# Fitting a nanobody to the loops and helices of Csx3

How does a binder grip a surface where many residues offer little side chain to hold? This site on Csx3, a CRISPR-associated protein from an unclassified Acaryochloris, combines glycine-rich loops with short stretches of helix. Histidines and charged groups lie among scattered nonpolar residues, so a binder must cover greasy patches while replacing the hydrogen bonds that polar groups make with water.

Target sequence: MTTFRLDLQESLLTVHYDPNLPAENDQIVKDVTQQLAQISKQGLLIGGELLKITGKQTIPLSYVIAHHVGHLYGAIAVFDPKLQRYVVAITHSPNYLLGDCLP

Starting nanobody: QVQLQESGGGLVQAGGSLRLSCAASGSFLRINMMGWYRQAPGKQRELVAAIYGNGDISYANSVKGRFTISRDNAANTVYLQMNSLKPEDTAVYYCNVEALDYSGRGQEYWGQGTQVTVSS

The predicted pose of the binder on its target:
């Protein structure tokens, strides 16, 4: 069990935070890197035009996720709780522009 | 390591057709994206078409309705059927593949490029 757990369903990657399992970012980065590798080996990160990412993240954790998935999808959109929208942060697709807000 | 074998370029009259192919071989866990970029002299490389692991397809606006991307998953080969070619389609076309290596990380691969020249 880890502080942050990743769950991928279709094209939505959800980051779950467990406040009862505290850890520092040095361990969090290692744990999430292992989870991403396992999700990839299980064939769940198959690629698509858009991946949405939601859930509470630390700053180092968000870079680990972006590095792992950034080239697997045409665009990556991350949920912004203030805007209540997914904001396109990475794109290789003409259908999505950087900064686009998606429902 | 992934090797890409491109074919199908050449010289064609405006209004004509060409079919590009790119076969991926080598050592990988899975291919997540196959596609084509092009670069005209003095211009930046641009995406032309891509097909993703889940079947999603993207096209540049300038080629929609004229170009069709397709994939043979058993042969790890992507095709670009280019119809109604225009002089502005003249460029070097590069095969681009994103594949997972055995560590589970995505790796990007590029072909050597094939020249497509459309004369008026």
């Amino acid at each position: 069990m880890t502080t942050f757990r990743l769950d991928l369903q279709e094209s939505l990657l959800t980051v779950h935070y467990d406040p009862n399992l505290p850890a520092e970012n040095d361990q969090i980065v290692k744990d999430v890197t292992q989870q991403l590798a396992q999700i990839s080996k299980q064939g769940l990160l198959i690629g698509g035009e858009l991946l949405k990412i939601t859930g509470k993240q630390t700053i180092p954790l968000s870079y680990v996720i972006a590095h792992h998935v950034g080239h697997l999808y045409g665009a990556i959109a991350v949920f912004d709780p203030k805007l209540q929208r997914y904001v396109v942060a990475i794109t290789h697709s003409p259908n999505y522009l950087l900064g686009d807000c998606l429902p | 390591q992934v090797q890409l074998q491109e074919s199908g370029g050449g010289l064609v009259q405006a209004g004509g057709s060409l079919r590009l192919s790119c076969a991926a071989s080598g050592s990988f866990l899975r291919i997540n994206m196959m596609g084509w970029y092009r670069q005209a002299p003095g211009k930046q490389r641009e995406l032309v078409a891509a097909i993703y692991g889940n079947g999603d397809i993207s096209y540049a606006n300038s080629v929609k309705g004229r170009f069709t991307i397709s994939r043979d998953n058993a042969a790890n080969t992507v095709y670009l059927q280019m119809n109604s070619l225009k002089p502005e389609d003249t460029a070097v076309y590069y095969c681009n593949v994103e594949a997972l290596d055995y560590s589970g990380r995505g790796q990007e691969y590029w072909g050597q490029g094939t020249q497509v020249t459309v004369s008026s």

Every structure and binding outcome here is computed rather than measured. Numbering runs sequentially along each chain, not by an antibody scheme. Mutations are all in the nanobody, whose binding loops are CDR1, CDR2 and CDR3. Each mutant is made from and compared with the working design, the best so far, and replaces it only by improving on it.

## 1. Tyr52→Phe/Gly53→Leu

What if CDR2 becomes greasier through Tyr52→Phe/Gly53→Leu? Predicted affinity decreases sharply. Originally, Tyr52 rests against target Gly48, Glu49 and Gly74, while Gly53 shares a backbone hydrogen bond with target Ile46. The mutant cannot be placed reliably, so the lost hydroxyl, the added bulk or both could be responsible.

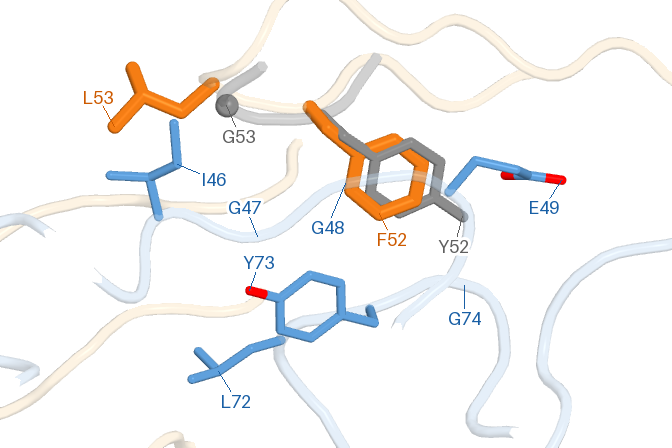
Tyr52→Phe/Gly53→Leu near target Ile46, Glu49 and Gly74, with old side chains gray, new ones orange and target residues blue. These views use one predicted model apiece and draw its polar contacts as dashes; the text follows the consensus of the predictions, so the two can differ.

## 2. Leu100→Gln

How does a polar amide fare in CDR3? Leu100→Gln is expected to help, and joins the working design. Leucine lies against target Ser40 and Leu72. Glutamine still meets Leu72 but hydrogen-bonds to Ser40, which binder Leu29 now also touches. A hydrocarbon stem with a polar tip plausibly suits these mixed neighbors.

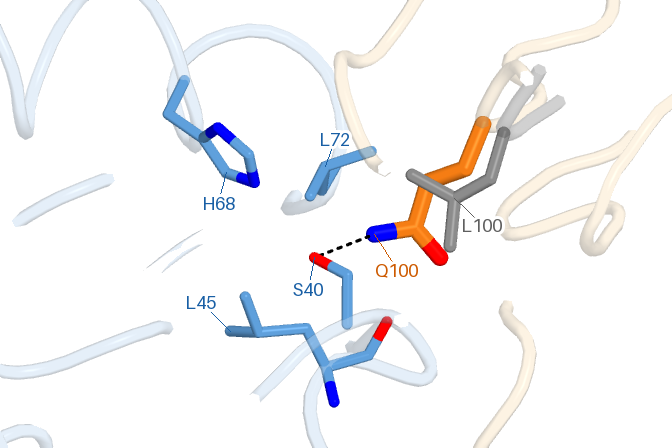
Leu100→Gln beside target Ser40 and Leu72.

## 3. Asn54→His/Gln100→Phe

What happens when Asn54→His/Gln100→Phe trades amides for rings? The pair is predicted to be strongly deleterious. In CDR2, Asn54 nestles against target Ile46 and Gly47, bonding backbone to backbone with the latter. At position 100, phenylalanine cannot reproduce glutamine's side-chain hydrogen bond to target Ser40. No trustworthy complex emerges to separate the effects.

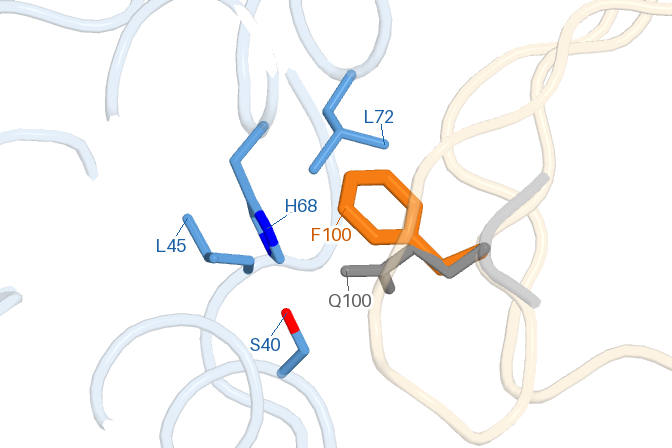
Gln100→Phe overlaid on the earlier pose, near target Ser40 and Leu72.

## 4. Leu29→Ile

Does moving a methyl branch in CDR1 matter? Leu29→Ile is expected to hurt. Leucine sits against target Ser40, whereas isoleucine only grazes it. Since the residues are isomers, shape is the likely cause.

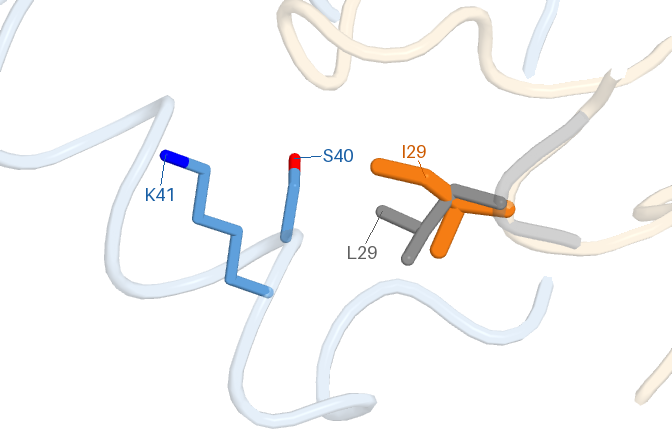
Leu29→Ile beside target Ser40 and Lys41.

## 5. Tyr102→Arg

What does the positive charge of Tyr102→Arg do in CDR3? It is predicted to be neutral, so tyrosine stays. Either side chain merely brushes target Lys41. Binder Arg105 and Gly106 gain contact with target His68, and binder Glu108 with target His71, without a net benefit.

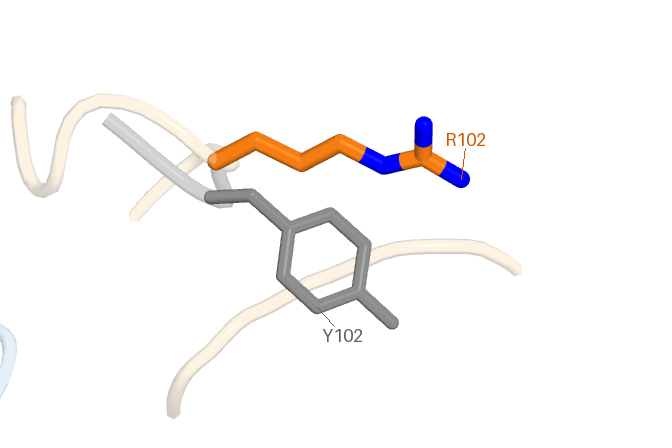
Tyr102→Arg, with no target residue close enough to draw.

## 6. Tyr102→Glu

And the opposite charge, Tyr102→Glu? Predicted affinity is essentially unchanged, and tyrosine again stays. Glutamate hardly reaches target Lys41, while binder Leu29 loses contact with target Ser40. Indifference to either charge suggests that position 102 is peripheral.

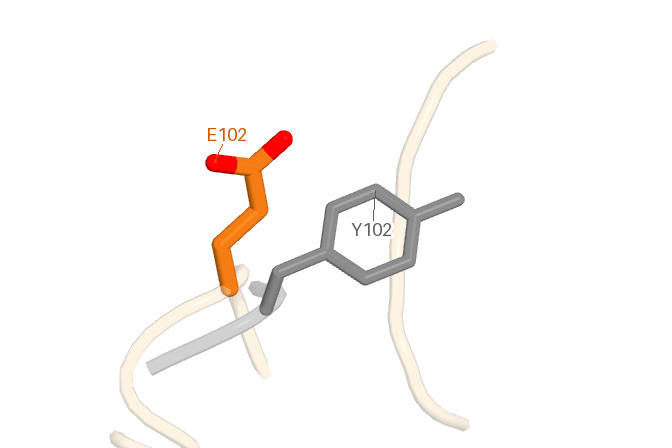
Tyr102→Glu, with no target residue within drawing distance.

## 7. Ser58→Tyr

How does CDR2 respond to the much larger side chain of Ser58→Tyr? Predicted affinity increases, and the mutation is kept. Serine hydrogen-bonds to target Glu49; tyrosine instead lies against target Pro94 and Asn95. Aromatic rings often pair well with proline, which may explain the gain. CDR3 could contribute too: Glu98 gains a hydrogen bond to target His71, Glu108 meets that histidine, and Gly106 bonds to the backbone of target His68.

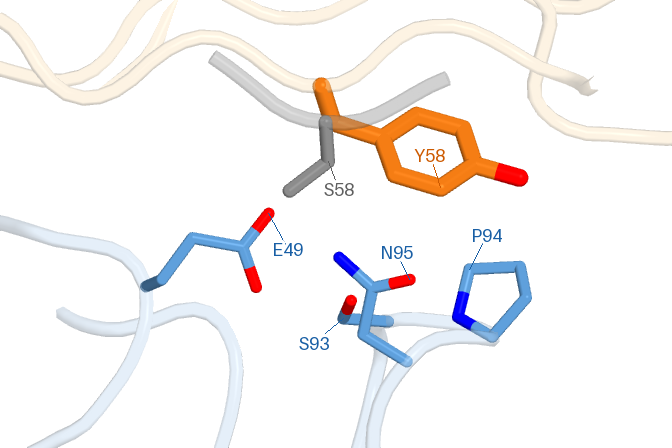
Ser58→Tyr among target Glu49, Pro94 and Asn95.

## 8. Gly53→Tyr/Glu108→Lys

What follows when Gly53→Tyr/Glu108→Lys adds a ring to CDR2 and reverses a CDR3 charge? The combination is expected to hurt badly. Tyr53 leans on target Ile46, which glycine only skims, and Lys108 still meets target His71. However, binder Asn32 and Glu98 lose hydrogen bonds to target Leu45 and His71, respectively, and binder Asn54 trades its backbone bond with target Gly47 for a side-chain one. Bulk at 53 may displace the loop, though the charge reversal could also matter.

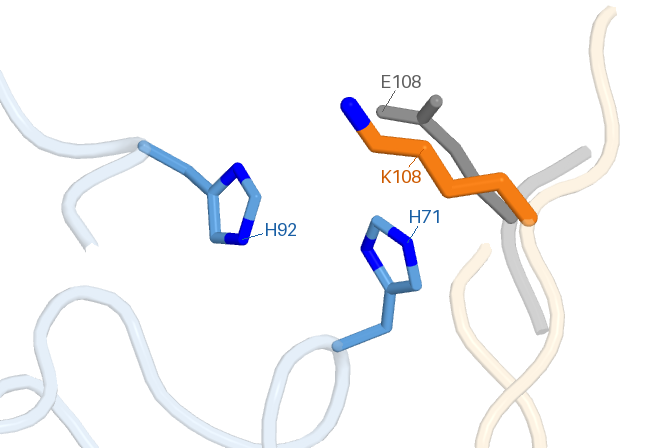
Glu108→Lys beside target His71 and His92.

## 9. Tyr52→Leu

What if Tyr52→Leu swaps a CDR2 ring for a branched chain? Predicted affinity decreases steeply, and no dependable binding arrangement is found. Tyrosine's broad face probably covers target Gly48, Glu49 and Gly74 in a way leucine cannot, although its hydroxyl may count as well.

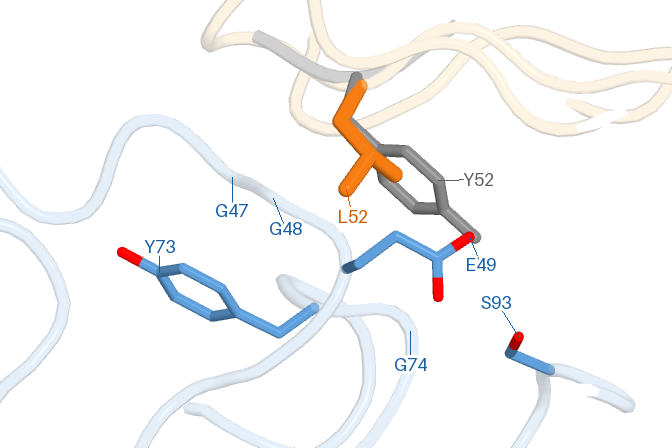
Tyr52→Leu overlaid on the earlier pose, near target Gly48, Glu49 and Gly74.

## 10. Asn32→Thr/Asn54→Asp

How do the similarly sized replacements in Asn32→Thr/Asn54→Asp fare? They are predicted to be highly deleterious. In CDR1, Asn32 hydrogen-bonds to the target backbone at Leu45 and Ile46, while Asn54 lies along target Gly47. Threonine might not reach those partners, and aspartate brings charge to a snug contact. Both ideas remain conjecture because the mutant's placement is uncertain.

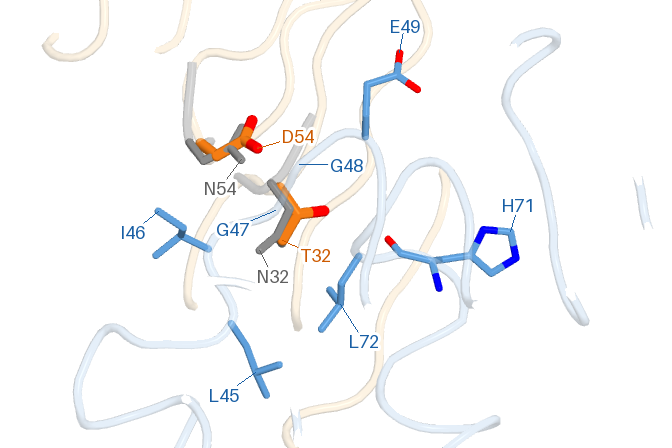
Asn32→Thr/Asn54→Asp overlaid on the earlier pose, along target Leu45, Ile46 and Gly47.

## 11. Gly106→Phe/Gln107→Leu

What comes of making CDR3 more hydrophobic with Gly106→Phe/Gln107→Leu? This is expected to hurt greatly. Gly106 shares a backbone hydrogen bond with target His68, while Gln107 scarcely meets target His71. A ring at 106 might obstruct that close approach, but the mutant yields no reliable complex, and neither mutation is tested alone.

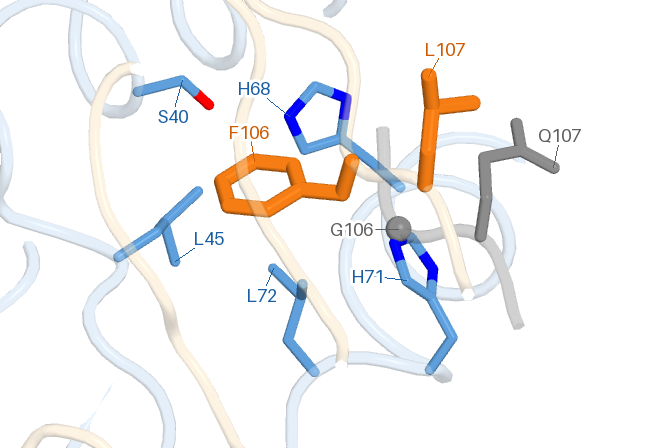
Gly106→Phe/Gln107→Leu near target His68 and His71.

## 12. Ile31→Val/Gly53→Ser

What about small changes to CDR1 and CDR2, as in Ile31→Val/Gly53→Ser? Predicted affinity decreases greatly. Position 31 loses its faint contact with target Ile46, while Ser53 settles against that residue. Binder Arg30 leaves target Gly43, and binder Asn54 loses its backbone bond to target Gly47. That bond also disappears in the Tyr53 mutant, suggesting that the loop needs glycine, although position 53 never changes alone.

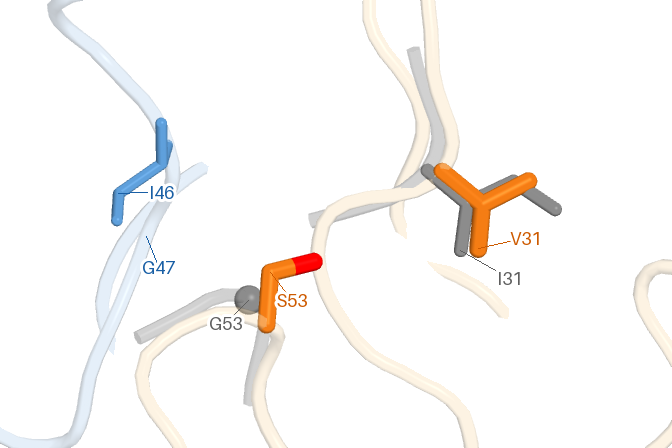
Ile31→Val/Gly53→Ser beside target Ile46 and Gly47.

## 13. Gly104→Asp

How does CDR3 take the added carboxylate of Gly104→Asp? The mutation is predicted to be severely deleterious. Aspartate keeps the backbone hydrogen bond to target His68 and reaches target Ala37. Yet binder Gly106 loses its bond to His68, and target His71 loses both its hydrogen bond with binder Glu98 and its contact with binder Glu108. Accommodating the side chain apparently unsettles the surrounding loop.

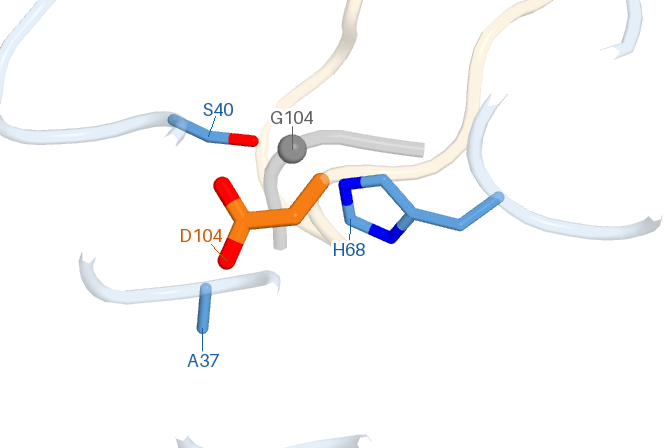
Gly104→Asp among target Ala37, Ser40 and His68.

## 14. Glu98→Arg/Tyr102→Gln

What results when Glu98→Arg/Tyr102→Gln reverses a charge and removes a ring in CDR3? The pair is predicted to be beneficial, and both enter the working design. Glutamate hydrogen-bonds to target His71; arginine lies against His71 and target His92, bonding to the latter. Binder Asn32 meanwhile gives up its bond to target Ile46. Arginine's reach is a plausible explanation, since Gln102 only brushes target Lys41, but its contribution is not isolated.

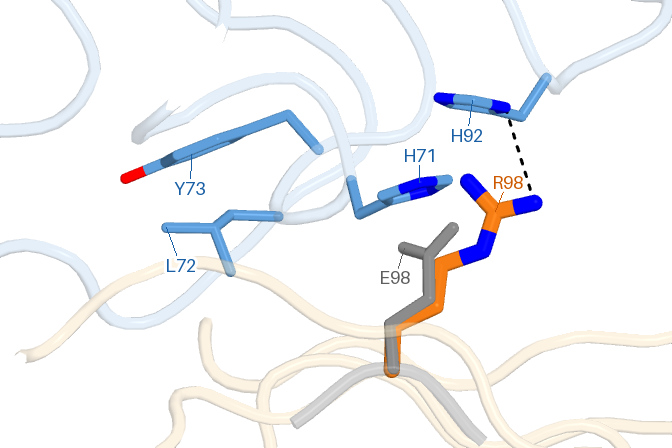
Glu98→Arg beside target His71 and His92.

## 15. Leu29→Ile/Tyr58→Asp

Where does Leu29→Ile/Tyr58→Asp lead? Predicted affinity decreases. Ile29 keeps contact with target Ser40. Asp58 hydrogen-bonds to target Ser93 and Asn95, but abandons Pro94 and, along with binder Asp56, sits near the negative target Glu49. Target His92 loses its bond to binder Arg98 while gaining one to framework Tyr37. Repulsion and lost ring contact may outweigh the new bonds, though Leu29→Ile is already unfavorable alone.

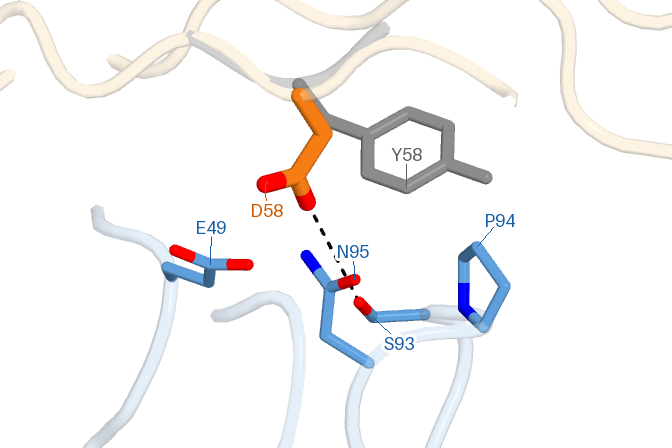
Tyr58→Asp among target Glu49, Ser93, Pro94 and Asn95.

## 16. Arg105→His

Does shortening a CDR3 side chain through Arg105→His make a difference? It is predicted to be neutral, and arginine remains. Arginine touches and hydrogen-bonds to target His67. Histidine drops the bond but rests against both His67 and target His68, perhaps an even exchange.

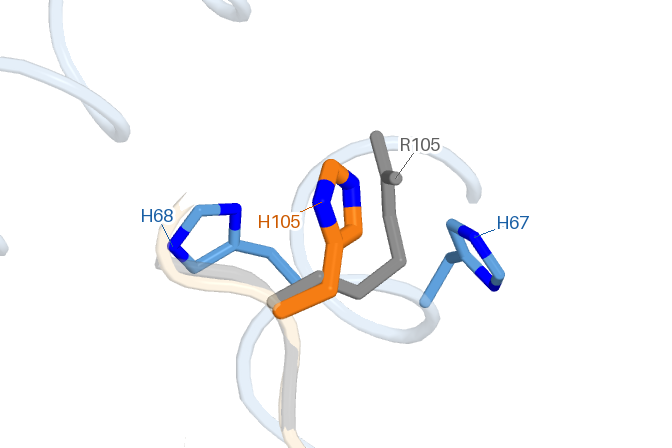
Arg105→His beside target His67 and His68.

## 17. Arg105→Pro

What if Arg105→Pro constrains the backbone there? Predicted affinity holds about steady, so the working design stands. Proline also contacts target His67 and His68 without arginine's hydrogen bond, suggesting that this bond is dispensable.

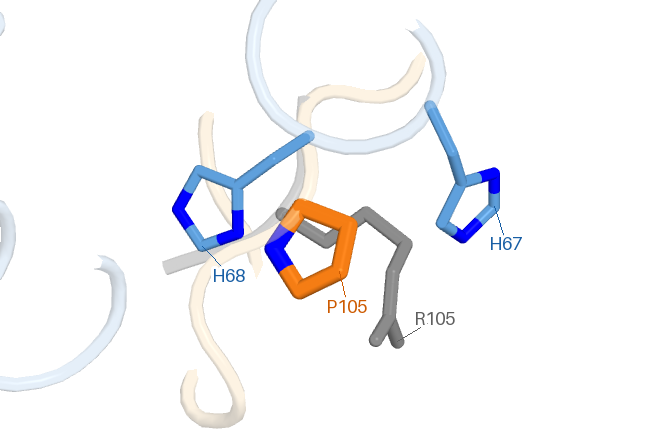
Arg105→Pro beside target His67 and His68.

## What this target wants

The best design carries Ser58→Tyr/Glu98→Arg/Leu100→Gln/Tyr102→Gln. Its predicted affinity is far above that of the starting nanobody, and its interface is modelled with confidence.

Final sequence: QVQLQESGGGLVQAGGSLRLSCAASGSFLRINMMGWYRQAPGKQRELVAAIYGNGDIYYANSVKGRFTISRDNAANTVYLQMNSLKPEDTAVYYCNVRAQDQSGRGQEYWGQGTQVTVSS

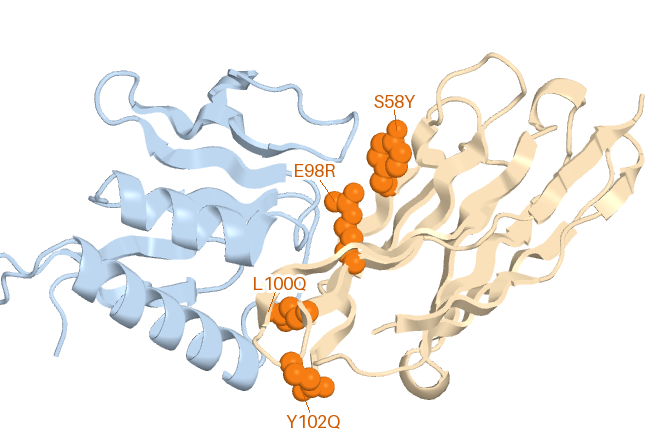
The final complex, with the target pale blue, the binder pale orange and side chains that differ from the start as orange spheres.

The predictions favor a binder that follows the target backbone from Leu45 to Glu49 with compact polar residues, here Asn32, Asn54 and Asp56. They favor tyrosine at binder position 52, over the target's glycines, and at 58, against target Pro94. In CDR3, they favor an amide at 100 that spans target Ser40 and Leu72, and probably a long hydrogen-bond donor at 98 that reaches target His92. Leucine is preferred to isoleucine at binder position 29, while 102 and 105 tolerate varied chemistry.

They argue against replacing binder Gly104 and, less certainly, Gly53 and Gly106, or placing more negative charge beside target Glu49. In these models, a new side-chain contact seems a poor trade when it costs the backbone-to-backbone hydrogen bonds that hold the loops against the target.